The target is an RES domain-containing protein from Dyella.

Target sequence: MFGWLAAHSTPLCRHVSPTILSRRMRRITPQRLLRTLPDLGVVLYLHATSSAVISEAHPPGLLVAQRAFAPLLDTHWLCATSVVTDDGPREWWECIDRLGRPRARLHLLPDTDYLAWDAVTAPHESDIGPSAGRPGQWLRPNSARVVSFSLCRFAGLYVLDYVPAASLSPLGSRVALHIANAESAVLQK

Starting minibinder sequence: SSELLITLPISQFESNGKKLTDEEKRLAFLEMKEKLKAKEKKYNVTFEVKYYPEYPNYIYIIATLDSKEKIKQVILIILAAAEEVKKFMEELN

Folding the sequences together gives this model.
Amino acid sequence: MFGWLAAHSTPLCRHVSPTILSRRMRRITPQRLLRTLPDLGVVLYLHATSSAVISEAHPPGLLVAQRAFAPLLDTHWLCATSVVTDDGPREWWECIDRLGRPRARLHLLPDTDYLAWDAVTAPHESDIGPSAGRPGQWLRPNSARVVSFSLCRFAGLYVLDYVPAASLSPLGSRVALHIANAESAVLQK
Amino acid sequence: SSELLITLPISQFESNGKKLTDEEKRLAFLEMKEKLKAKEKKYNVTFEVKYYPEYPNYIYIIATLDSKEKIKQVILIILAAAEEVKKFMEELN
Repeated sequence: MFGWLAAHSTPLCRHVSPTILSRRMRRITPQRLLRTLPDLGVVLYLHATSSAVISEAHPPGLLVAQRAFAPLLDTHWLCATSVVTDDGPREWWECIDRLGRPRARLHLLPDTDYLAWDAVTAPHESDIGPSAGRPGQWLRPNSARVVSFSLCRFAGLYVLDYVPAASLSPLGSRVALHIANAESAVLQK
Repeated sequence: SSELLITLPISQFESNGKKLTDEEKRLAFLEMKEKLKAKEKKYNVTFEVKYYPEYPNYIYIIATLDSKEKIKQVILIILAAAEEVKKFMEELN
């Protein structure tokens, strides 16, 4: 899975088109997802800024400090996809609700904690789930932000927020910009 | 600015195992809205309190804050208001 940064040899790269290496569906709860997010380090978060964010019950005891993160509270499945592109490997998670709708996306960056990332996407017996991800059901994100998630426990509640990625590498910045541009999403500072 | 989103289950306002009627759910929502509105000027926070008939078991609160340092204070304000509304609902038969 890892090693895509070293695979950018120029002589052979022109024939490496987008190829899906893996796609895995994993059952997850919002509580478990939010607990893993701070461990990921730096990731790229994509979402749609649609005003219809309130469509389902959110778990009690979980709060978000940014409205943009509300889709994470609806997560019932992660669809982890790994591909090889002309610009190297890409990996992302789609956060999927109970109805099989992708609501948000997390992209792996060079600055991401790969051990924490791979631990969430390792094979599990709960890989069976809805067949989401057909073209008509895909997320249409219009906003992107490089984040490091934080989770604060207060008064018996968990509050998800982020801190700015203070030391995003030049490569991470280029990858984030390329992904945002490919999705026609506005990259927030 | 930060936007804190919290969803309160309507069962927060129930007592003695009694379910709220639709009218009582709307009353609890209006009381929450009123009590949070009363706190806006003192704490320089804006509350949007919403209730959707399609999701009758929840009240949705969006707090807009001018700094992240206020998050804990705003959570305490919301929890205190919810407790006041619960007591108000208990006084209804």

All structures and effects on binding described here were computed, and none was measured in an experiment.

The first mutant carried Y60F, in the binder's third strand, where the tyrosine lay against target I54. By the model's reckoning, it was a weaker binder than the running best, so the starting design stayed. The mutant could not be placed on the target with confidence. Phenylalanine lacks only the hydroxyl, which suggests a polar role for that group.

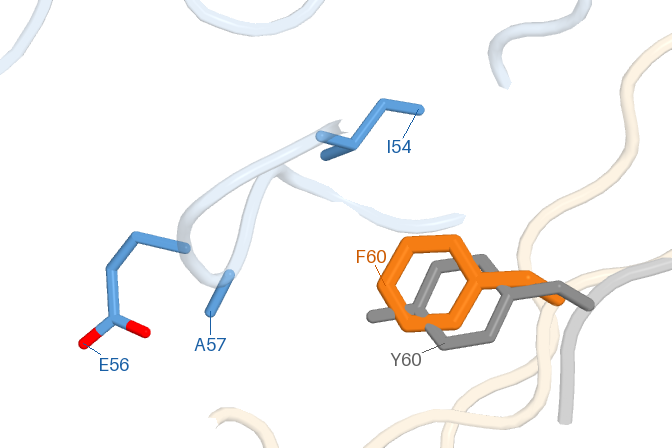
Y60F is shown near target I54, E56 and A57, with the old side chain in gray, the new one in orange and target residues in blue. The close-ups each come from a single predicted structure, whose polar contacts are dashed; some don't hold up in repeat predictions, and the text doesn't count them.

I6W replaced a first-strand isoleucine that touched target L63. Predicted binding improved greatly, and the mutant became the running best. The tryptophan kept L63 and also reached target L157, probably burying hydrophobic surface that the smaller side chain had left open.

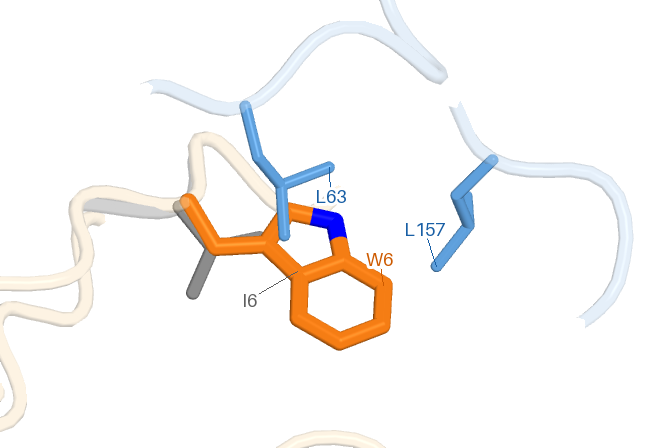
I6W is shown with target L63 and L157.

K68L and K72L came together in the binder's second helix. K68 had formed a salt bridge with target D161 and a hydrogen bond to the backbone of target Y162, while K72 rested on target F154. Relative to the running best, the pair made a far poorer binder in the model and was dropped. L72 still met F154, but L68 lost its polar bonds, and binder T7 lost its hydrogen bond to target H58. Removing the partner of D161 was a plausible cost, although the mutations were not separated.

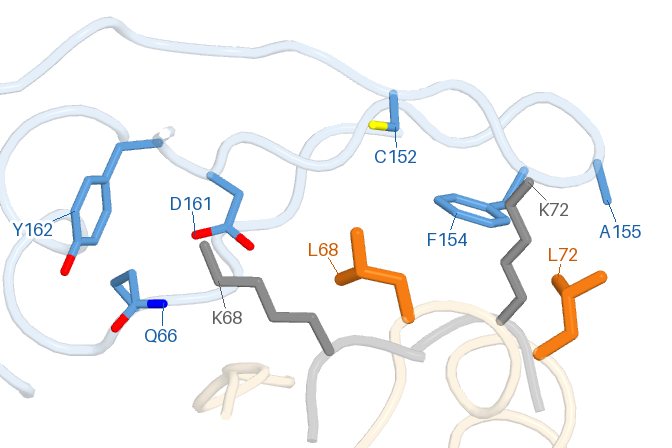
K68L and K72L are shown with target residues including F154, D161 and Y162.

L4F changed a first-strand leucine nestled against target L63 and A65. Against the running best, it was predicted to leave a much poorer binder and was discarded. No reliable complex emerged, so crowding by the rigid ring remained only a possible explanation.

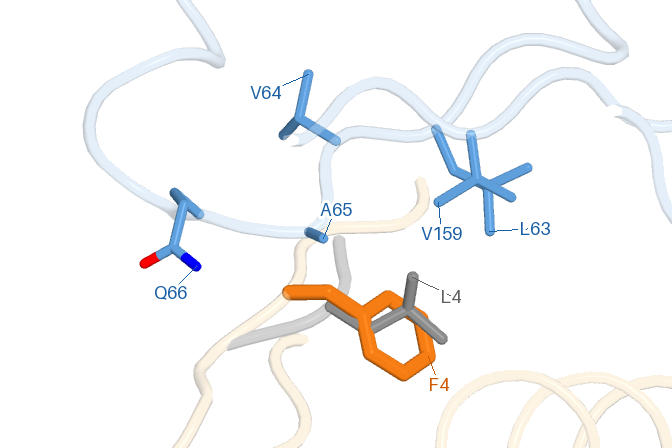
L4F is shown with target L63, V64, A65, Q66 and V159.

L4V shortened the same leucine beside target L63 and A65. The computed call was unfavorable, and L4 stayed. Valine only grazed target L63, V64 and A65. With both a larger and a smaller residue faring worse, the site appeared to suit leucine's reach and shape.

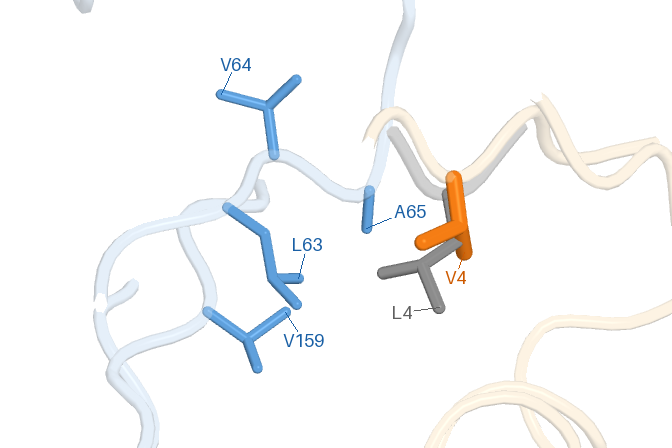
L4V is shown with target L63, V64, A65 and V159.

The next mutant combined E3D and K68R. In the first strand, E3 had made backbone hydrogen bonds with target A65 and Q66 and a salt bridge with target R67; K68 had bonded to target D161 and Y162. The pair was favorable for predicted binding and was carried forward. D3 lost the salt bridge and moved its backbone bonding to R67, while R68 kept lysine's polar bonds and also leaned on Y162. Binder S2 and I71 gained contact with A65. This comparison alone could not apportion the credit.

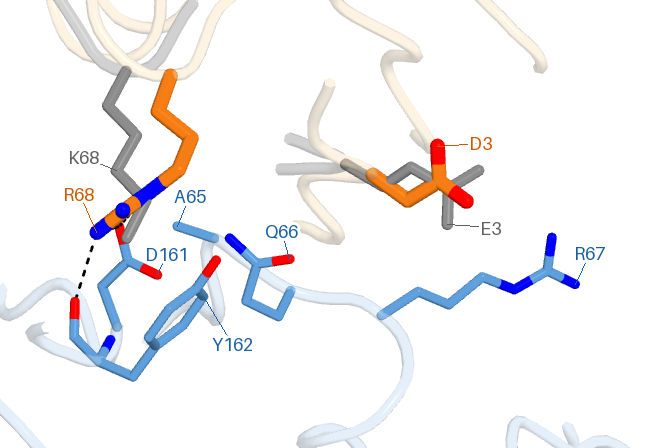
E3D and K68R are shown with target A65, Q66, R67, D161 and Y162.

Y55T replaced a binder loop tyrosine lying on target I54 and E56. The model rated the mutant about as good as the running best, and it was not adopted. Threonine merely brushed target I54 and S55, so the ring's contacts seemed to contribute little.

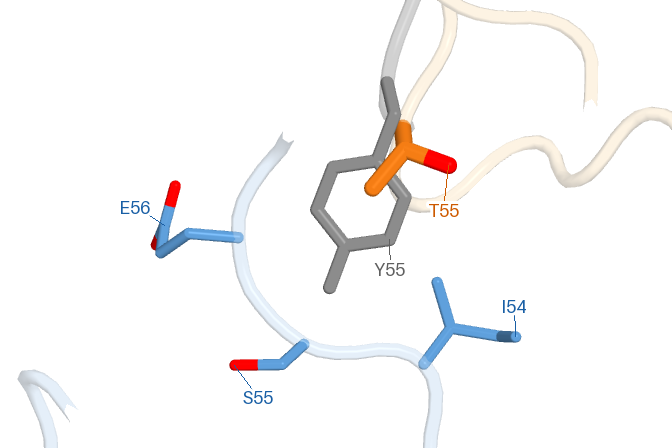
Y55T is shown with target I54, S55 and E56.

L79F enlarged a second-helix leucine that hardly reached target A155. Modelled binding deteriorated, and the leucine was retained. The ring touched target L157, but binder Y60 lost a hydrogen bond to the backbone of target S55. The added bulk may have shifted the binder, gaining one contact at the expense of the fit elsewhere.

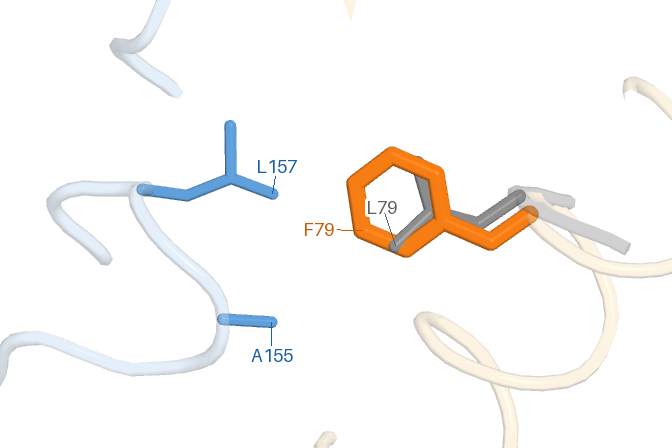
L79F is shown with target A155 and L157.

R68Q removed the charge from the binder arginine that paired with target D161 and bonded to target Y162. It gave a binder predicted to be equivalent to the running best, which kept R68. Glutamine hydrogen-bonded to both D161 and the Y162 backbone, suggesting that a neutral donor could stand in for the salt bridge.

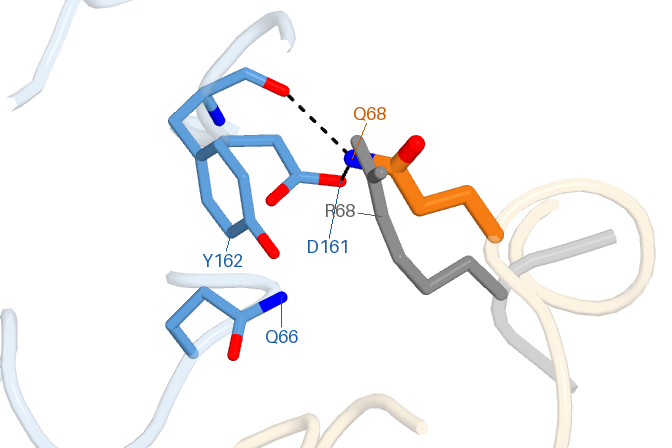
R68Q is shown with target Q66, D161 and Y162.

Y58N changed a third-strand tyrosine that sat against target A57. It was predicted to leave a better binder and joined the running best. Asparagine made only glancing contact with target S55 and E56, so the contacts did not explain the gain.

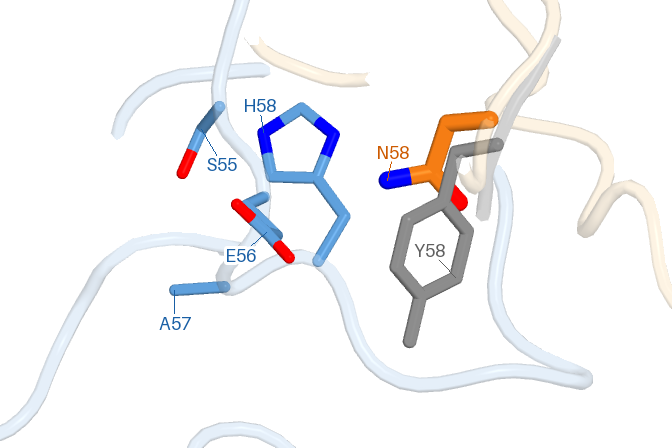
Y58N is shown with target S55, E56, A57 and H58.

R68I put a branched hydrocarbon in place of the binder arginine, which bonded to target D161 and Y162 and also touched target P164. The computed verdict was unfavorable, and arginine remained. Isoleucine scarcely reached D161 and could form no side-chain hydrogen bonds. Set beside R68Q, this pointed to the loss of polar bonding, more than of charge, as the cost.

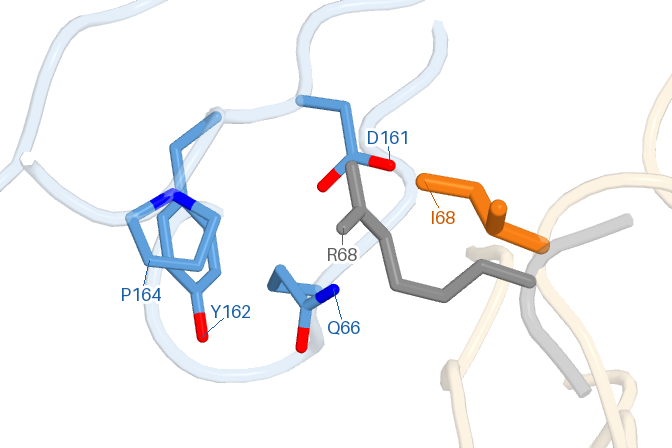
R68I is shown with target Q66, D161, Y162 and P164.

W6V and L76I were made together, where binder W6 spanned target L63 and L157 and second-helix L76 touched target F154. The pair was strongly unfavorable for predicted binding and was set aside. I76 still met F154, whereas V6 kept only L63. Losing L157 fitted the earlier I6W result, although a cost from L76I could not be excluded.

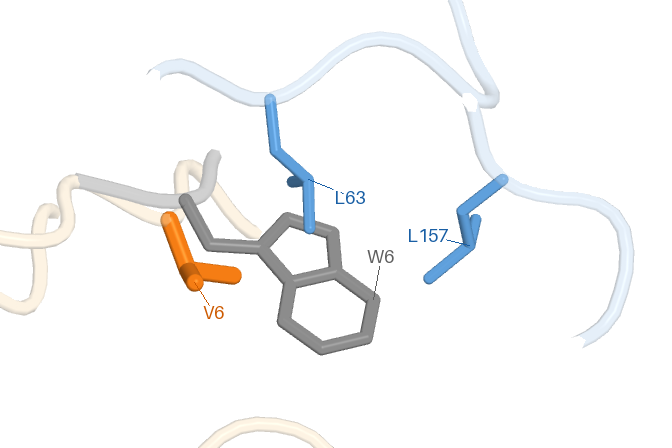
W6V is shown with target L63 and L157.

D3E restored the original glutamate where the binder's aspartate lay against target R67 and shared backbone hydrogen bonding with it. By the model's reckoning, the mutant matched the running best, and D3 stayed. Glutamate made the same contacts. Either acid seemed to serve, which suggested that K68R had supplied the earlier paired gain.

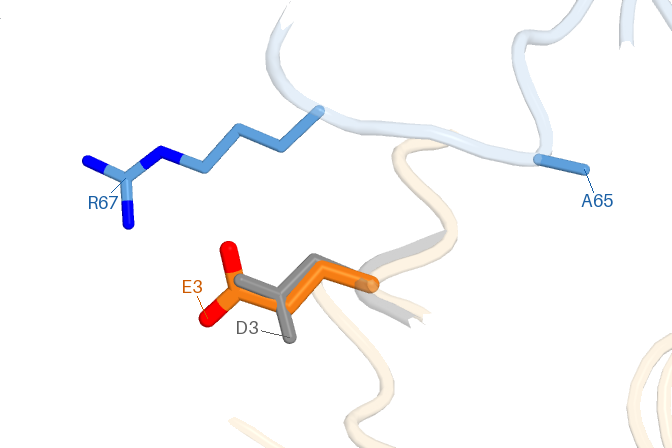
D3E is shown with target A65 and R67.

S2V replaced a first-strand serine that hydrogen-bonded to target Q66 and the backbone of target A65. Predicted binding improved, making this mutant the running best. Valine settled on A65, binder D3 shifted its backbone bonds from target R67 to A65 and Q66, and binder P9 met target P60, although binder R68 lost its bond to the target Y162 backbone. Valine favors strand conformations and may have steadied the pairing between the chains.

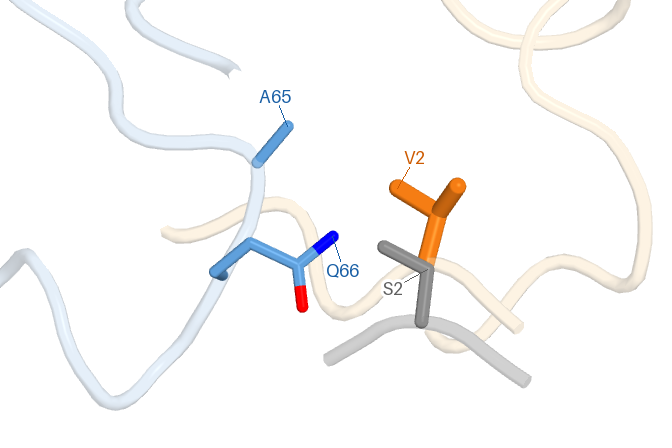
S2V is shown with target A65 and Q66.

S1K altered the binder's N-terminal serine, which only skimmed target Q66. Relative to the running best, the modelled binder was equivalent, and the mutation was not kept. Lysine stayed just as peripheral, apparently finding no partner for its charge.

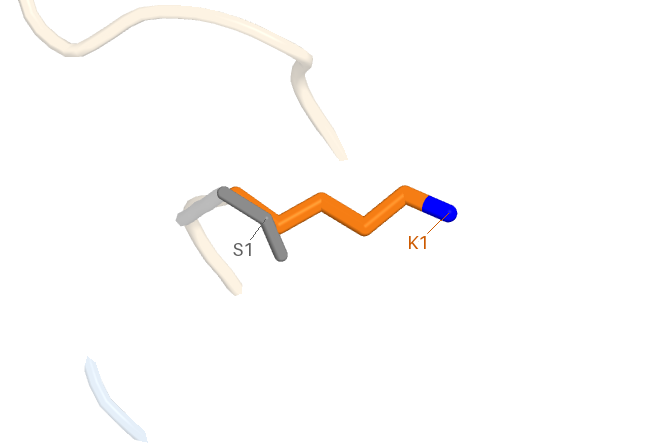
S1K is shown with no target residue close enough to be drawn.

I62V trimmed a third-strand isoleucine resting on target R67. It was predicted to leave binding essentially unchanged, and I62 stayed. Valine largely withdrew from R67, while binder L5 gained contact with that residue and target V64, perhaps compensating.

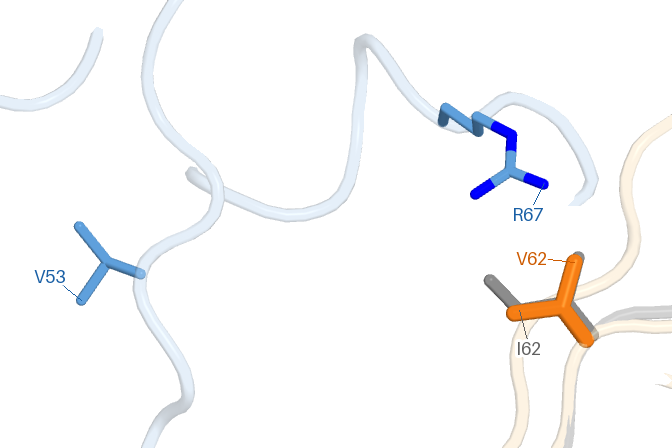
I62V is shown with target V53 and R67.

R68N shortened the binder side chain that formed a salt bridge with target D161, hydrogen-bonded to target Y162 and touched target P164. The computed call was neutral, so R68 was retained. Asparagine kept only a hydrogen bond to D161, supporting the inference that this polar partnership was what the position chiefly needed.

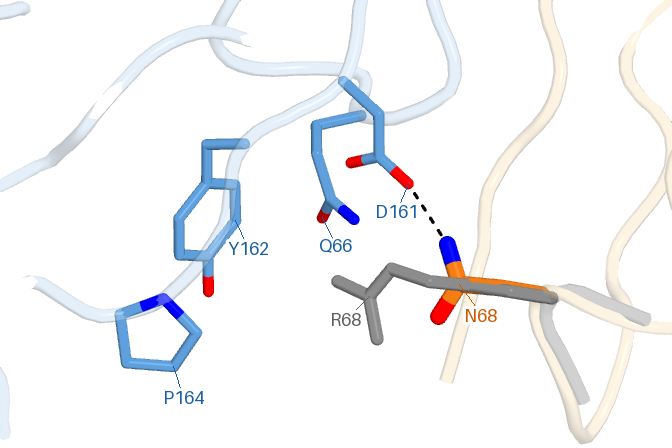
R68N is shown with target Q66, D161, Y162 and P164.

I75A cut back a second-helix isoleucine that bridged target L63 and F154. It was highly unfavorable for predicted binding and was not adopted. Alanine touched only F154, and binder L76, P9 and Y60 also lost contacts. The isoleucine probably filled a hydrophobic space that helped seat the whole binder.

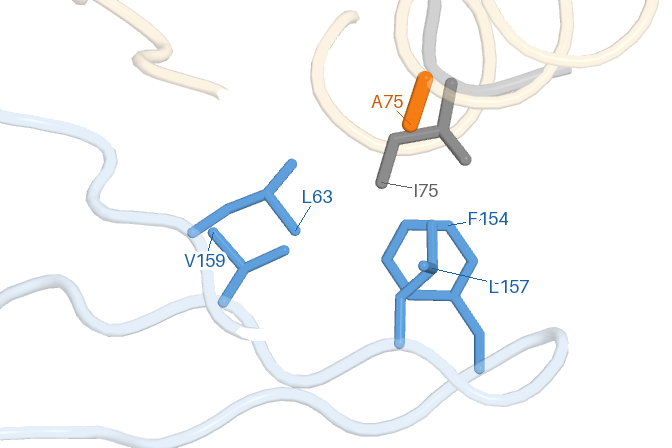
I75A is shown with target L63, F154, L157 and V159.

The best design overall carried S2V, E3D, I6W, Y58N and K68R. It was predicted to bind far better than the starting design, with a confidently modelled interface.

Final sequence: SVDLLWTLPISQFESNGKKLTDEEKRLAFLEMKEKLKAKEKKYNVTFEVKYYPEYPNNIYIIATLDSREKIKQVILIILAAAEEVKKFMEELN

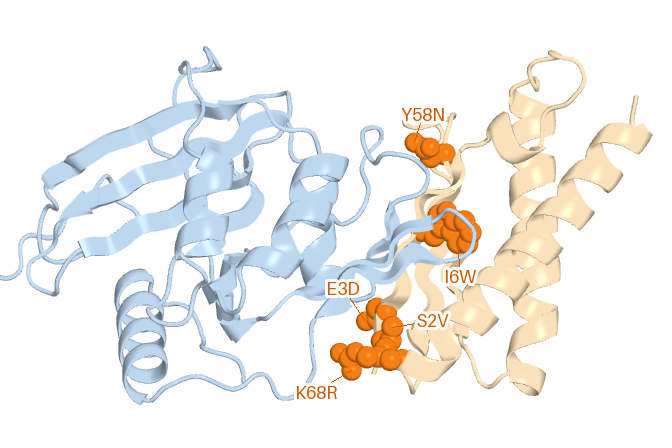
The final complex is shown with the target in pale blue, the binder in pale orange and the side chains that differ from the start as orange spheres.

The predictions favored a binder whose first strand paired with the backbone of target V64 to Q66 and whose hydrophobic side chains covered target L63, F154 and L157. That meant tryptophan at binder position 6 to reach L157, leucine at 4, isoleucine at 75 to bridge L63 and F154, and valine at 2 against target A65. At the polar edges, they favored a hydrogen-bond donor at binder position 68 facing target D161, with arginine, glutamine and asparagine all serving, and tyrosine at 60, whose hydroxyl may have supplied the bond to the target S55 backbone.

Binder positions 1, 3, 55 and 62 tolerated the substitutions tried, and asparagine was preferred to tyrosine at 58 for reasons that remained unclear. The predictions argued against a hydrophobic residue at 68, small side chains at 4 or 75 and probably at 6, and phenylalanine at 4, 60 or 79.